# A nanobody against an alanine-rich helical face

A glycine near the end of a helix, its backbone unshielded by any side chain, marks this site on a heavy-metal-associated domain-containing protein from Acidocella sp. Beside it lies an alanine-rich surface formed by two helices. All structures and outcomes here come from computation rather than experiment.

Target: MTGIQKAEGQWHEFAVPEMHCGGCVRAIEAAVKAVEPDALVVAELEARRVKVKGTLAAGVYQEAIEGAGFDARLV

Starting nanobody: QVQLVESGGGLVQAGGSLRLSCAASGSTISKYIVGWYRQAPGKQRDFLAVIFTSGSIYYADSVKGRFTISRDNAKNTAYLQMNSLKVEDTAVYYCAATNVSANPEAYWGQGTQVTVSS

A model of the two together, with the target as the first chain:
């Protein structure tokens, strides 16, 4: 059945040095989910890292995080 | 909970323009990250454009330069101005409002059909 959703895509990891608090994490997660609702987002606050699993190019997620107000660099 | 209703879809010739509206009720649209998406039959839903709570905007490459997202907080409405329409833009267009929270959720409109004829 071709309509079955699969866990597609690959993990991308971003260094997000300005991610200092839970509110920052919430904004980043919401921004990525707005671009791709089915993406998986893991934010590691102590490490200042955000991991995204999704089907889009890494640059899209980087720009989403930056749109939320945080510098992001692909690692 | 926010409720969204899209409008402004219809039939348009290639090269033409349409403006879609996404009217919000039940909550204030500026509290949400608002995005526009589309889905053609048999295809995955495509991301088109987003306006963040700050007012910052991001566009998918496929529509950059042709589509413009905007938000009118006084009317509690977001818009998608679509110019230079192509047949491949034919789809059902959806808006969605994503809350900023530890567990973000998207609240979707019902969709509006856009059909671009050659």
């Amino acid at each position: 059945m071709t309509g079955i959703q699969k866990a597609e895509g690959q993990w991308h990891e971003f260094a997000v040095p300005e991610m200092h608090c839970g509110g920052c994490v919430r904004a980043i997660e919401a921004a990525v989910k707005a671009v791709e609702p089915d993406a998986l987002v893991v934010a590691e606050l102590e490490a200042r890292r955000v991991k995204v699993k999704g089907t889009l190019a890494a640059g899209v997620y980087q720009e989403a995080i930056e749109g939320a107000g945080f510098d992001a660099r692909l690692v | 909970q926010v409720q969204l209703v899209e409008s402004g879809g219809g039939l348009v010739q290639a090269g033409g323009s349409l403006r879609l509206s996404c009217a919000a009720s039940g909550s204030t649209i500026s509290k949400y990250i608002v995005g526009w998406y589309r889905q053609a039959p048999g295809k995955q839903r495509d991301f088109l454009a987003v306006i963040f709570t700050s007012g910052s905007i991001y566009y998918a490459d496929s529509v950059k330069g042709r589509f413009t997202i905007s938000r009118d907080n006084a009317k509690n409405t977001a818009y998608l101005q679509m110019n230079s329409l192509k047949v491949e833009d034919t789809a059902v267009y959806y808006c969605a409002a994503t809350n900023v929270s530890a567990n973000p959720e998207a609240y979707w409109g019902q969709g509006t059909q856009v059909t671009v004829s050659s």

Numbering is sequential along each chain and follows no antibody scheme. Each candidate is built on the running best and compared with it.

## The CDR loops across both helices

The first candidate is P104→V, in CDR3, where the proline rests against target E29, A30 and K33. If the binder is edited this way, it is predicted to bind far less strongly. No reliable pose emerges. Proline restricts the backbone, so it may be holding the loop in shape as well as touching the helix.

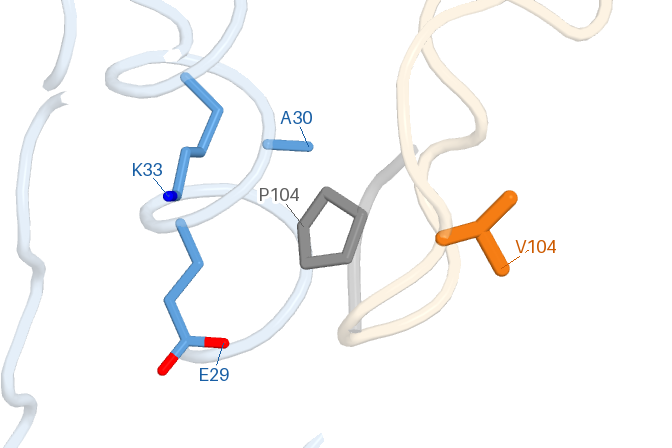
P104→V laid onto the earlier pose near target E29, A30 and K33, with the old side chain gray, the new one orange and target residues blue. Only one of the repeated predictions is pictured each time, with dashes for its possible hydrogen bonds; the text counts only contacts that most of the models share.

Next comes F52→Q/V100→R. In CDR2, F52 covers target A31, A64 and G67, while V100 in CDR3 meets target R26, A27 and A30. Should the binder carry both, its predicted affinity falls sharply, again without a dependable pose. Losing a ring that spans both helices could be responsible, as could bringing a positive charge near target R26.

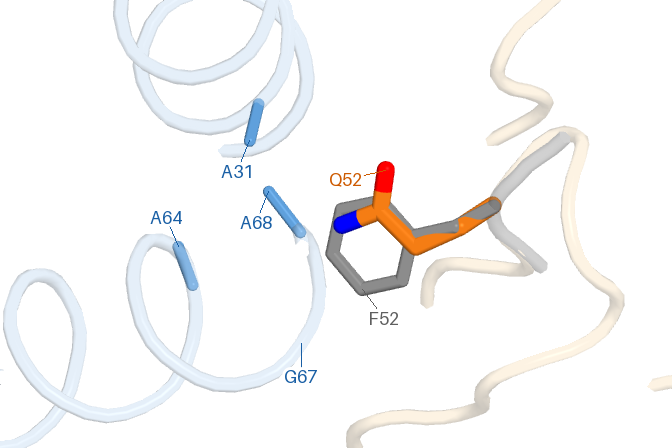
F52→Q beside target A31, A64, G67 and A68.

I33→Y replaces a CDR1 isoleucine lying on target A30 and A34. In the model this favors complex formation, and it becomes the running best. The tyrosine packs against target A27, A30 and A31 and hydrogen-bonds to the A27 backbone, while binder F52 gains target A68. Alanines leave the helix backbone accessible, which probably suits a flat ring with a polar tip.

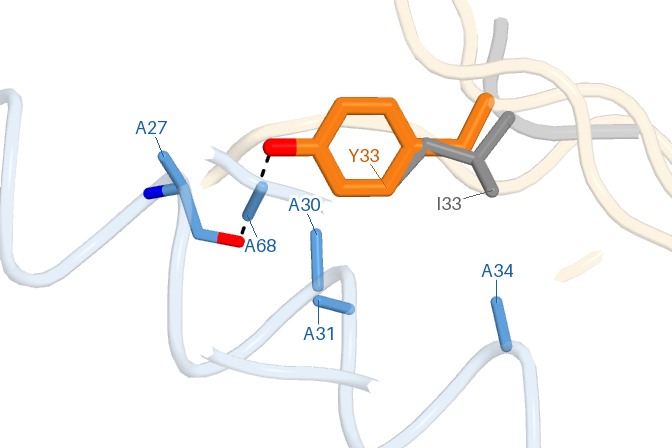
I33→Y beside target A27, A30, A31, A34 and A68.

Y33→L/Y58→P removes that tyrosine and another in CDR2, which now touches target V35 and E63. With these substitutions, the binder is expected to bind less strongly. The pose shifts: L33 sits on target A31 and A34 without the hydrogen bond, and P58 only grazes target V60 and E63. Both side chains are shorter, and proline may also strain its strand.

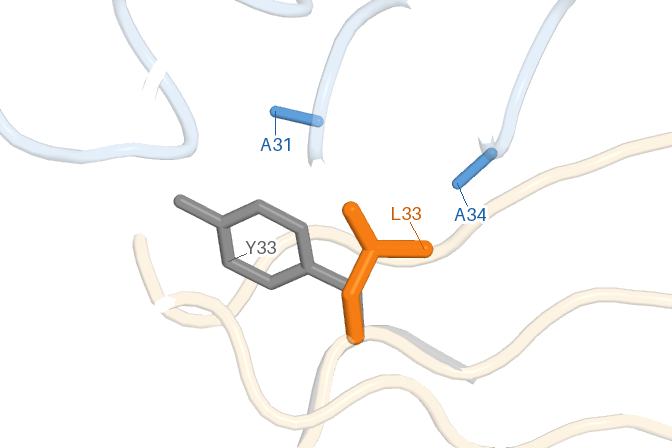
Y33→L beside target A31 and A34, with the old binder laid onto the new pose.

S101→R/P104→H changes a CDR3 serine that brushes target R26, along with the proline on target E29, A30 and K33. Should the binder carry this pair, its computed affinity drops steeply. The model finds no convincing pose. Losing the proline could be enough, as the first candidate suggests, though the arginine may add repulsion.

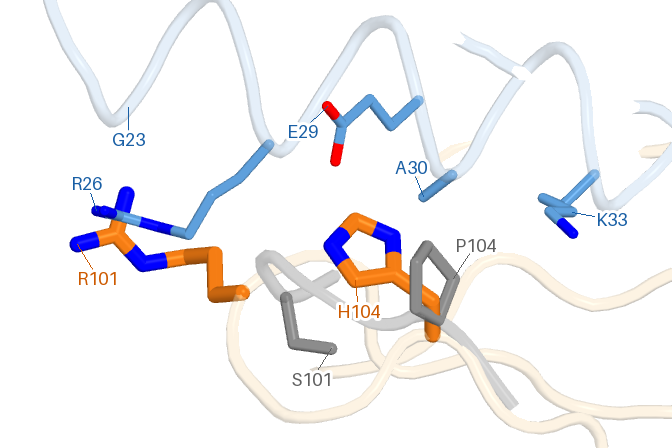
S101→R/P104→H laid onto the earlier pose near target G23, R26, E29, A30 and K33.

## The second helix and the CDR3 edge

T28→P/Y58→L alters a CDR1 threonine with no lasting target contact and the tyrosine on target V35 and E63. The pair is predicted to favor complex formation strongly, and both substitutions enter the running best. L58 lies against target E63 and A64, P28 stays off the target, and binder F52 loses target A68. Leucine may fit the helix more snugly, or proline may stiffen CDR1; the credit cannot be divided.

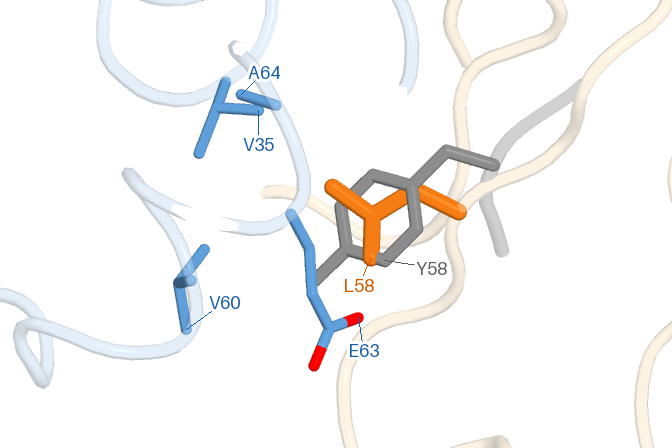
Y58→L beside target V35, V60, E63 and A64.

In S54→N/V100→Q, the CDR2 serine starts out just reaching target G67, and the valine rests on target R26 and A27. Edited this way, the binder is predicted to bind more strongly, so the running best takes both. N54 hydrogen-bonds to the backbone of target G67, binder S56 settles against that glycine, and Q100 packs on target A27 and A30. Neutral amides plausibly suit these partly exposed edges, though either substitution could supply the gain.

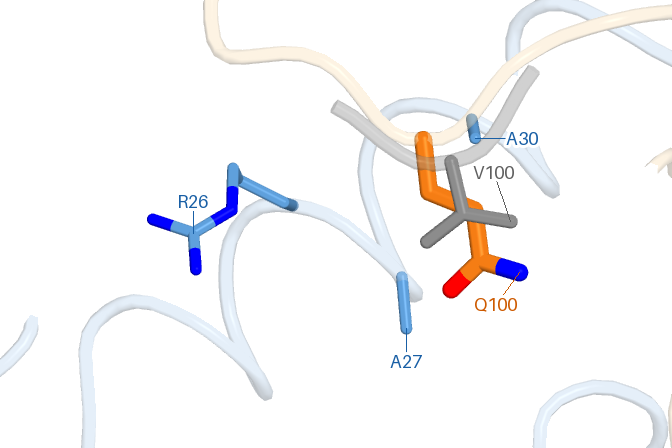
V100→Q beside target R26, A27 and A30.

L58→I swaps the leucine on target E63 and A64 for its isomer. Should the binder carry it, its modelled affinity falls. Isoleucine keeps both partners, while binder V50 gains target A34 and binder Q100 loses target A27. These contacts explain little, but branching closer to the backbone may subtly change how the binder sits.

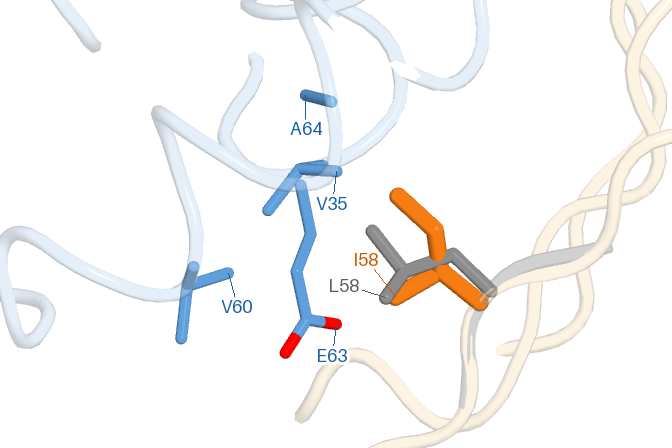
L58→I beside target V35, V60, E63 and A64.

N54→Q/N99→Y lengthens the amide bonded to target G67 and replaces a CDR3 asparagine that skims target A30. The pair is predicted to leave complex formation about the same, and the running best stands. Q54 loses steady contact, and Y99 still only skims the alanine. Binder S56 takes over hydrogen bonding to the G67 backbone, which may compensate.

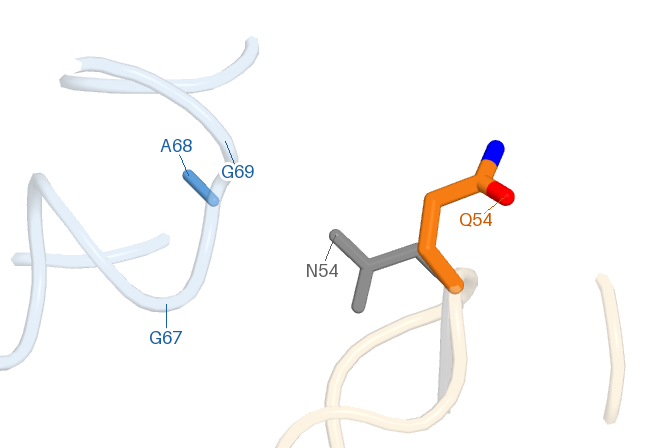
N54→Q beside target G67, A68 and G69.

V50→I/A102→E changes two light contacts, the CDR2 valine near target A34 and the CDR3 alanine near target R26 and E29. If the binder is edited so, it is expected to bind less strongly. I50 remains marginal, E102 brushes target R26 without forming a salt bridge, and binder S56 slips off target G67. The glutamate may be unwelcome near target E29, but the contacts give no clear cause.

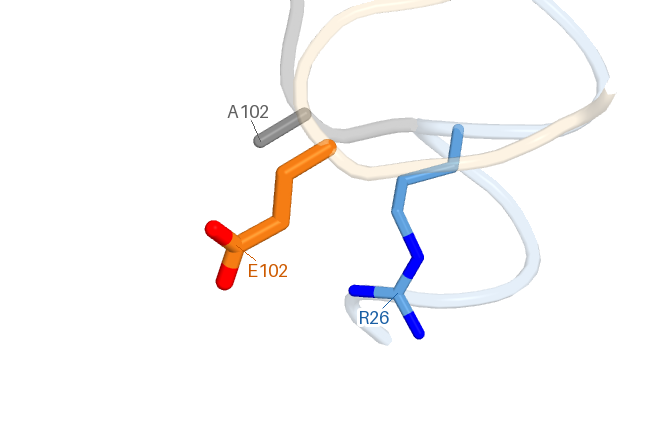
A102→E beside target R26.

## The alanine patch and the glycine rim

F52→Y/P104→R adds a hydroxyl to the ring on target A31, A64 and G67 and replaces the proline on target E29, A30 and K33. Should the binder carry both, its predicted affinity falls a long way. Y52 hydrogen-bonds to the backbone of target A31 but loses A64. R104 touches target R26 and forms a salt bridge with E29, giving up A30 and K33. New polar bonds apparently fail to repay the lost packing or loop rigidity.

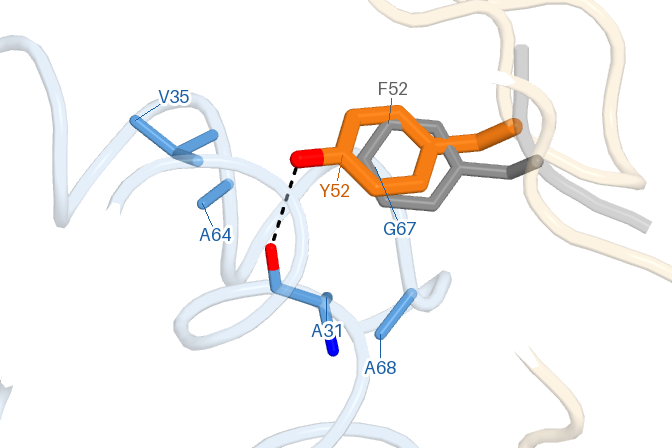
F52→Y beside target A31, V35, A64, G67 and A68.

F52→S changes only the phenylalanine over target A31, A64 and G67. In the model, this strongly disfavors complex formation. Serine makes no steady contact, and binder Y33 and N54 both lose their hydrogen bonds. Binder T98 moves from target A30 to K33 and A34. The ring thus seems to position its neighbors as well as cover the patch.

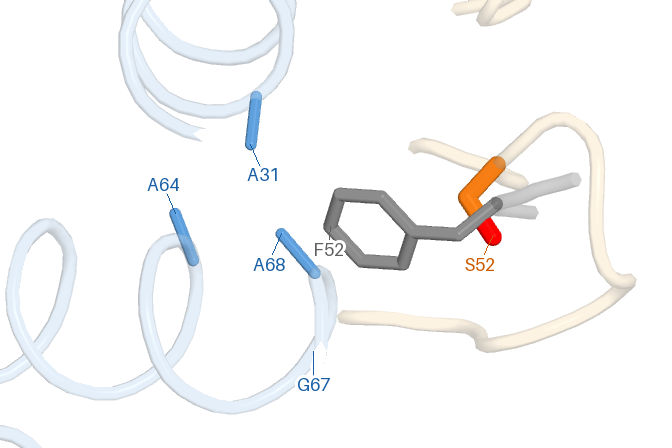
F52→S beside target A31, A64, G67 and A68.

Y33→N/V50→W replaces the tyrosine bonded to target A27, now packed on A30, A31 and A34, and the valine just touching target A34. With this pair, the binder is predicted to bind much less strongly. No trustworthy pose results. Asparagine is probably too short to do the tyrosine's work, and tryptophan may crowd the interface.

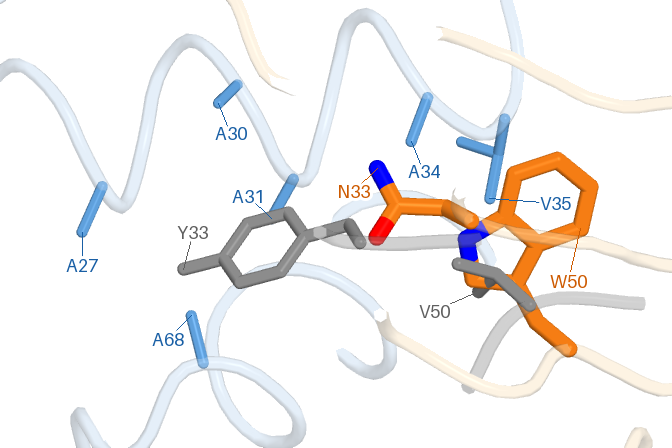
Y33→N/V50→W beside target A27, A30, A31, A34, V35 and A68.

N54→D puts an acid in place of the amide bonded to target G67. Should the binder carry it, its computed affinity falls. D54 barely reaches the glycine, and binder S56 trades packing there for a hydrogen bond. A similar handover was tolerated with Q54, so the charge may be the problem: a carboxylate and exposed backbone carbonyls make poor neighbors.

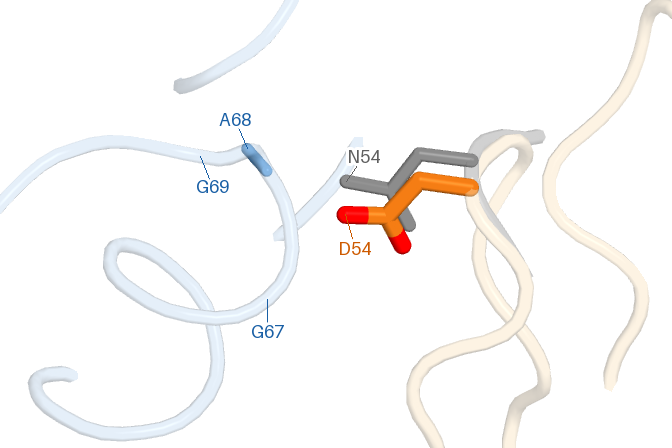
N54→D beside target G67, A68 and G69.

Y33→W/P104→S enlarges the ring bonded to target A27 and removes the proline from target E29, A30 and K33. The pair is predicted to disfavor complex formation heavily. W33 covers target A30, A31 and A68 without the hydrogen bond, S104 only grazes target R26 and A30, and binder F52 loses target A31. The larger ring may displace its neighbor, although the missing proline could account for the result.

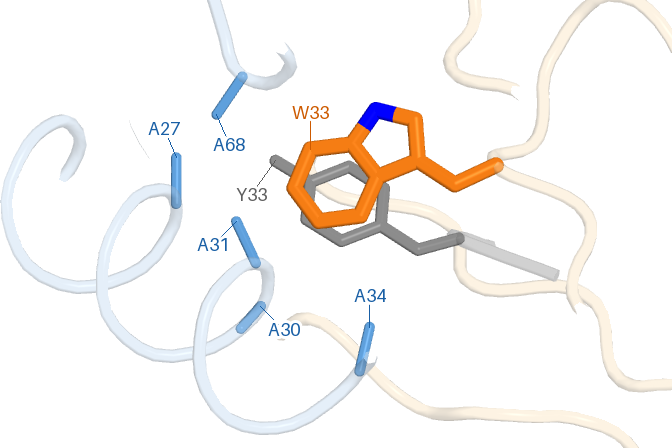
Y33→W beside target A27, A30, A31, A34 and A68.

S56→R/L58→R changes the serine on target G67 and the leucine on target E63 and A64. If the binder is edited this way, it is expected to bind far less strongly. R56 and R58 hydrogen-bond to the backbones of target E66 and E63 respectively, but neither forms a salt bridge, and the A64 contact at position 58 disappears. Two bulky, neighboring charges probably cost more than those bonds return.

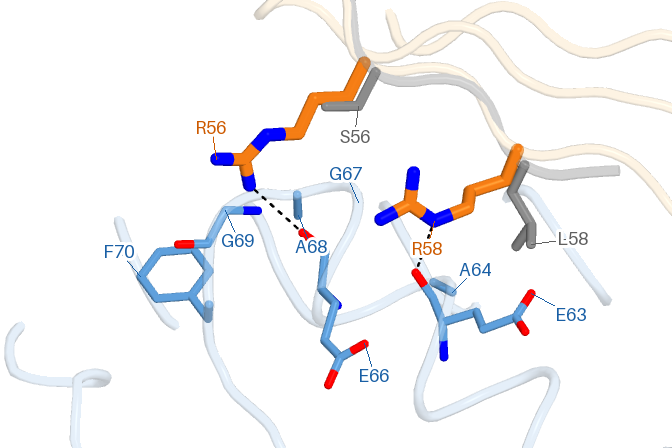
S56→R/L58→R beside target E63, A64, E66, G67, A68, G69 and F70.

## What this target wants

The best design overall carries T28→P/I33→Y/S54→N/Y58→L/V100→Q. It has a confidently modelled interface and is predicted to bind far more strongly than the starting nanobody.

Final nanobody: QVQLVESGGGLVQAGGSLRLSCAASGSPISKYYVGWYRQAPGKQRDFLAVIFTNGSILYADSVKGRFTISRDNAKNTAYLQMNSLKVEDTAVYYCAATNQSANPEAYWGQGTQVTVSS

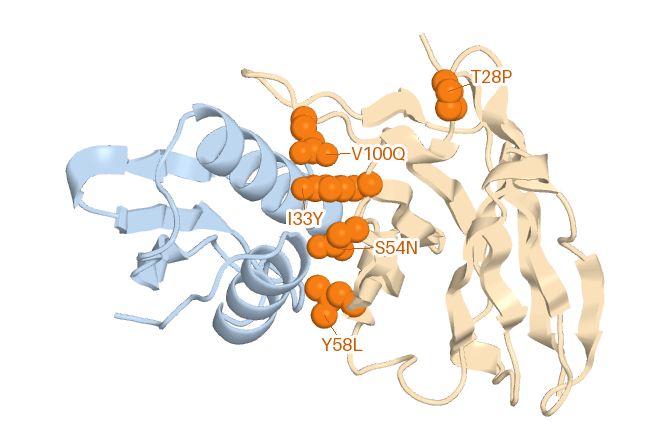
The final complex, with the target pale blue, the binder pale orange and the side chains that differ from the start as orange spheres.

The predictions favor close packing over the target's alanines, with neutral groups reaching its backbone. At binder position 33, that means a tyrosine bonding to target A27. At 52 it means a phenylalanine spanning both helices, and at 58 a leucine, preferred even to isoleucine, on target E63 and A64. Binder P104 belongs against target E29, A30 and K33, since every candidate that replaces it fares far worse.

At the edges, the predictions favor a neutral amide at binder position 54 and serine at 56, beside target G67. Binder Q100 and P28 are part of the best design, though neither is tested alone. The framework residues Y37, F47 and W108, never varied, meet target A34, V35 and P37 respectively.

The models argue against shrinking the rings at binder positions 33 and 52, and against trading packing for polar bonds. They also discourage added charge, as every candidate introducing arginine, glutamate or aspartate is predicted to bind less well, though most of those carry a second substitution.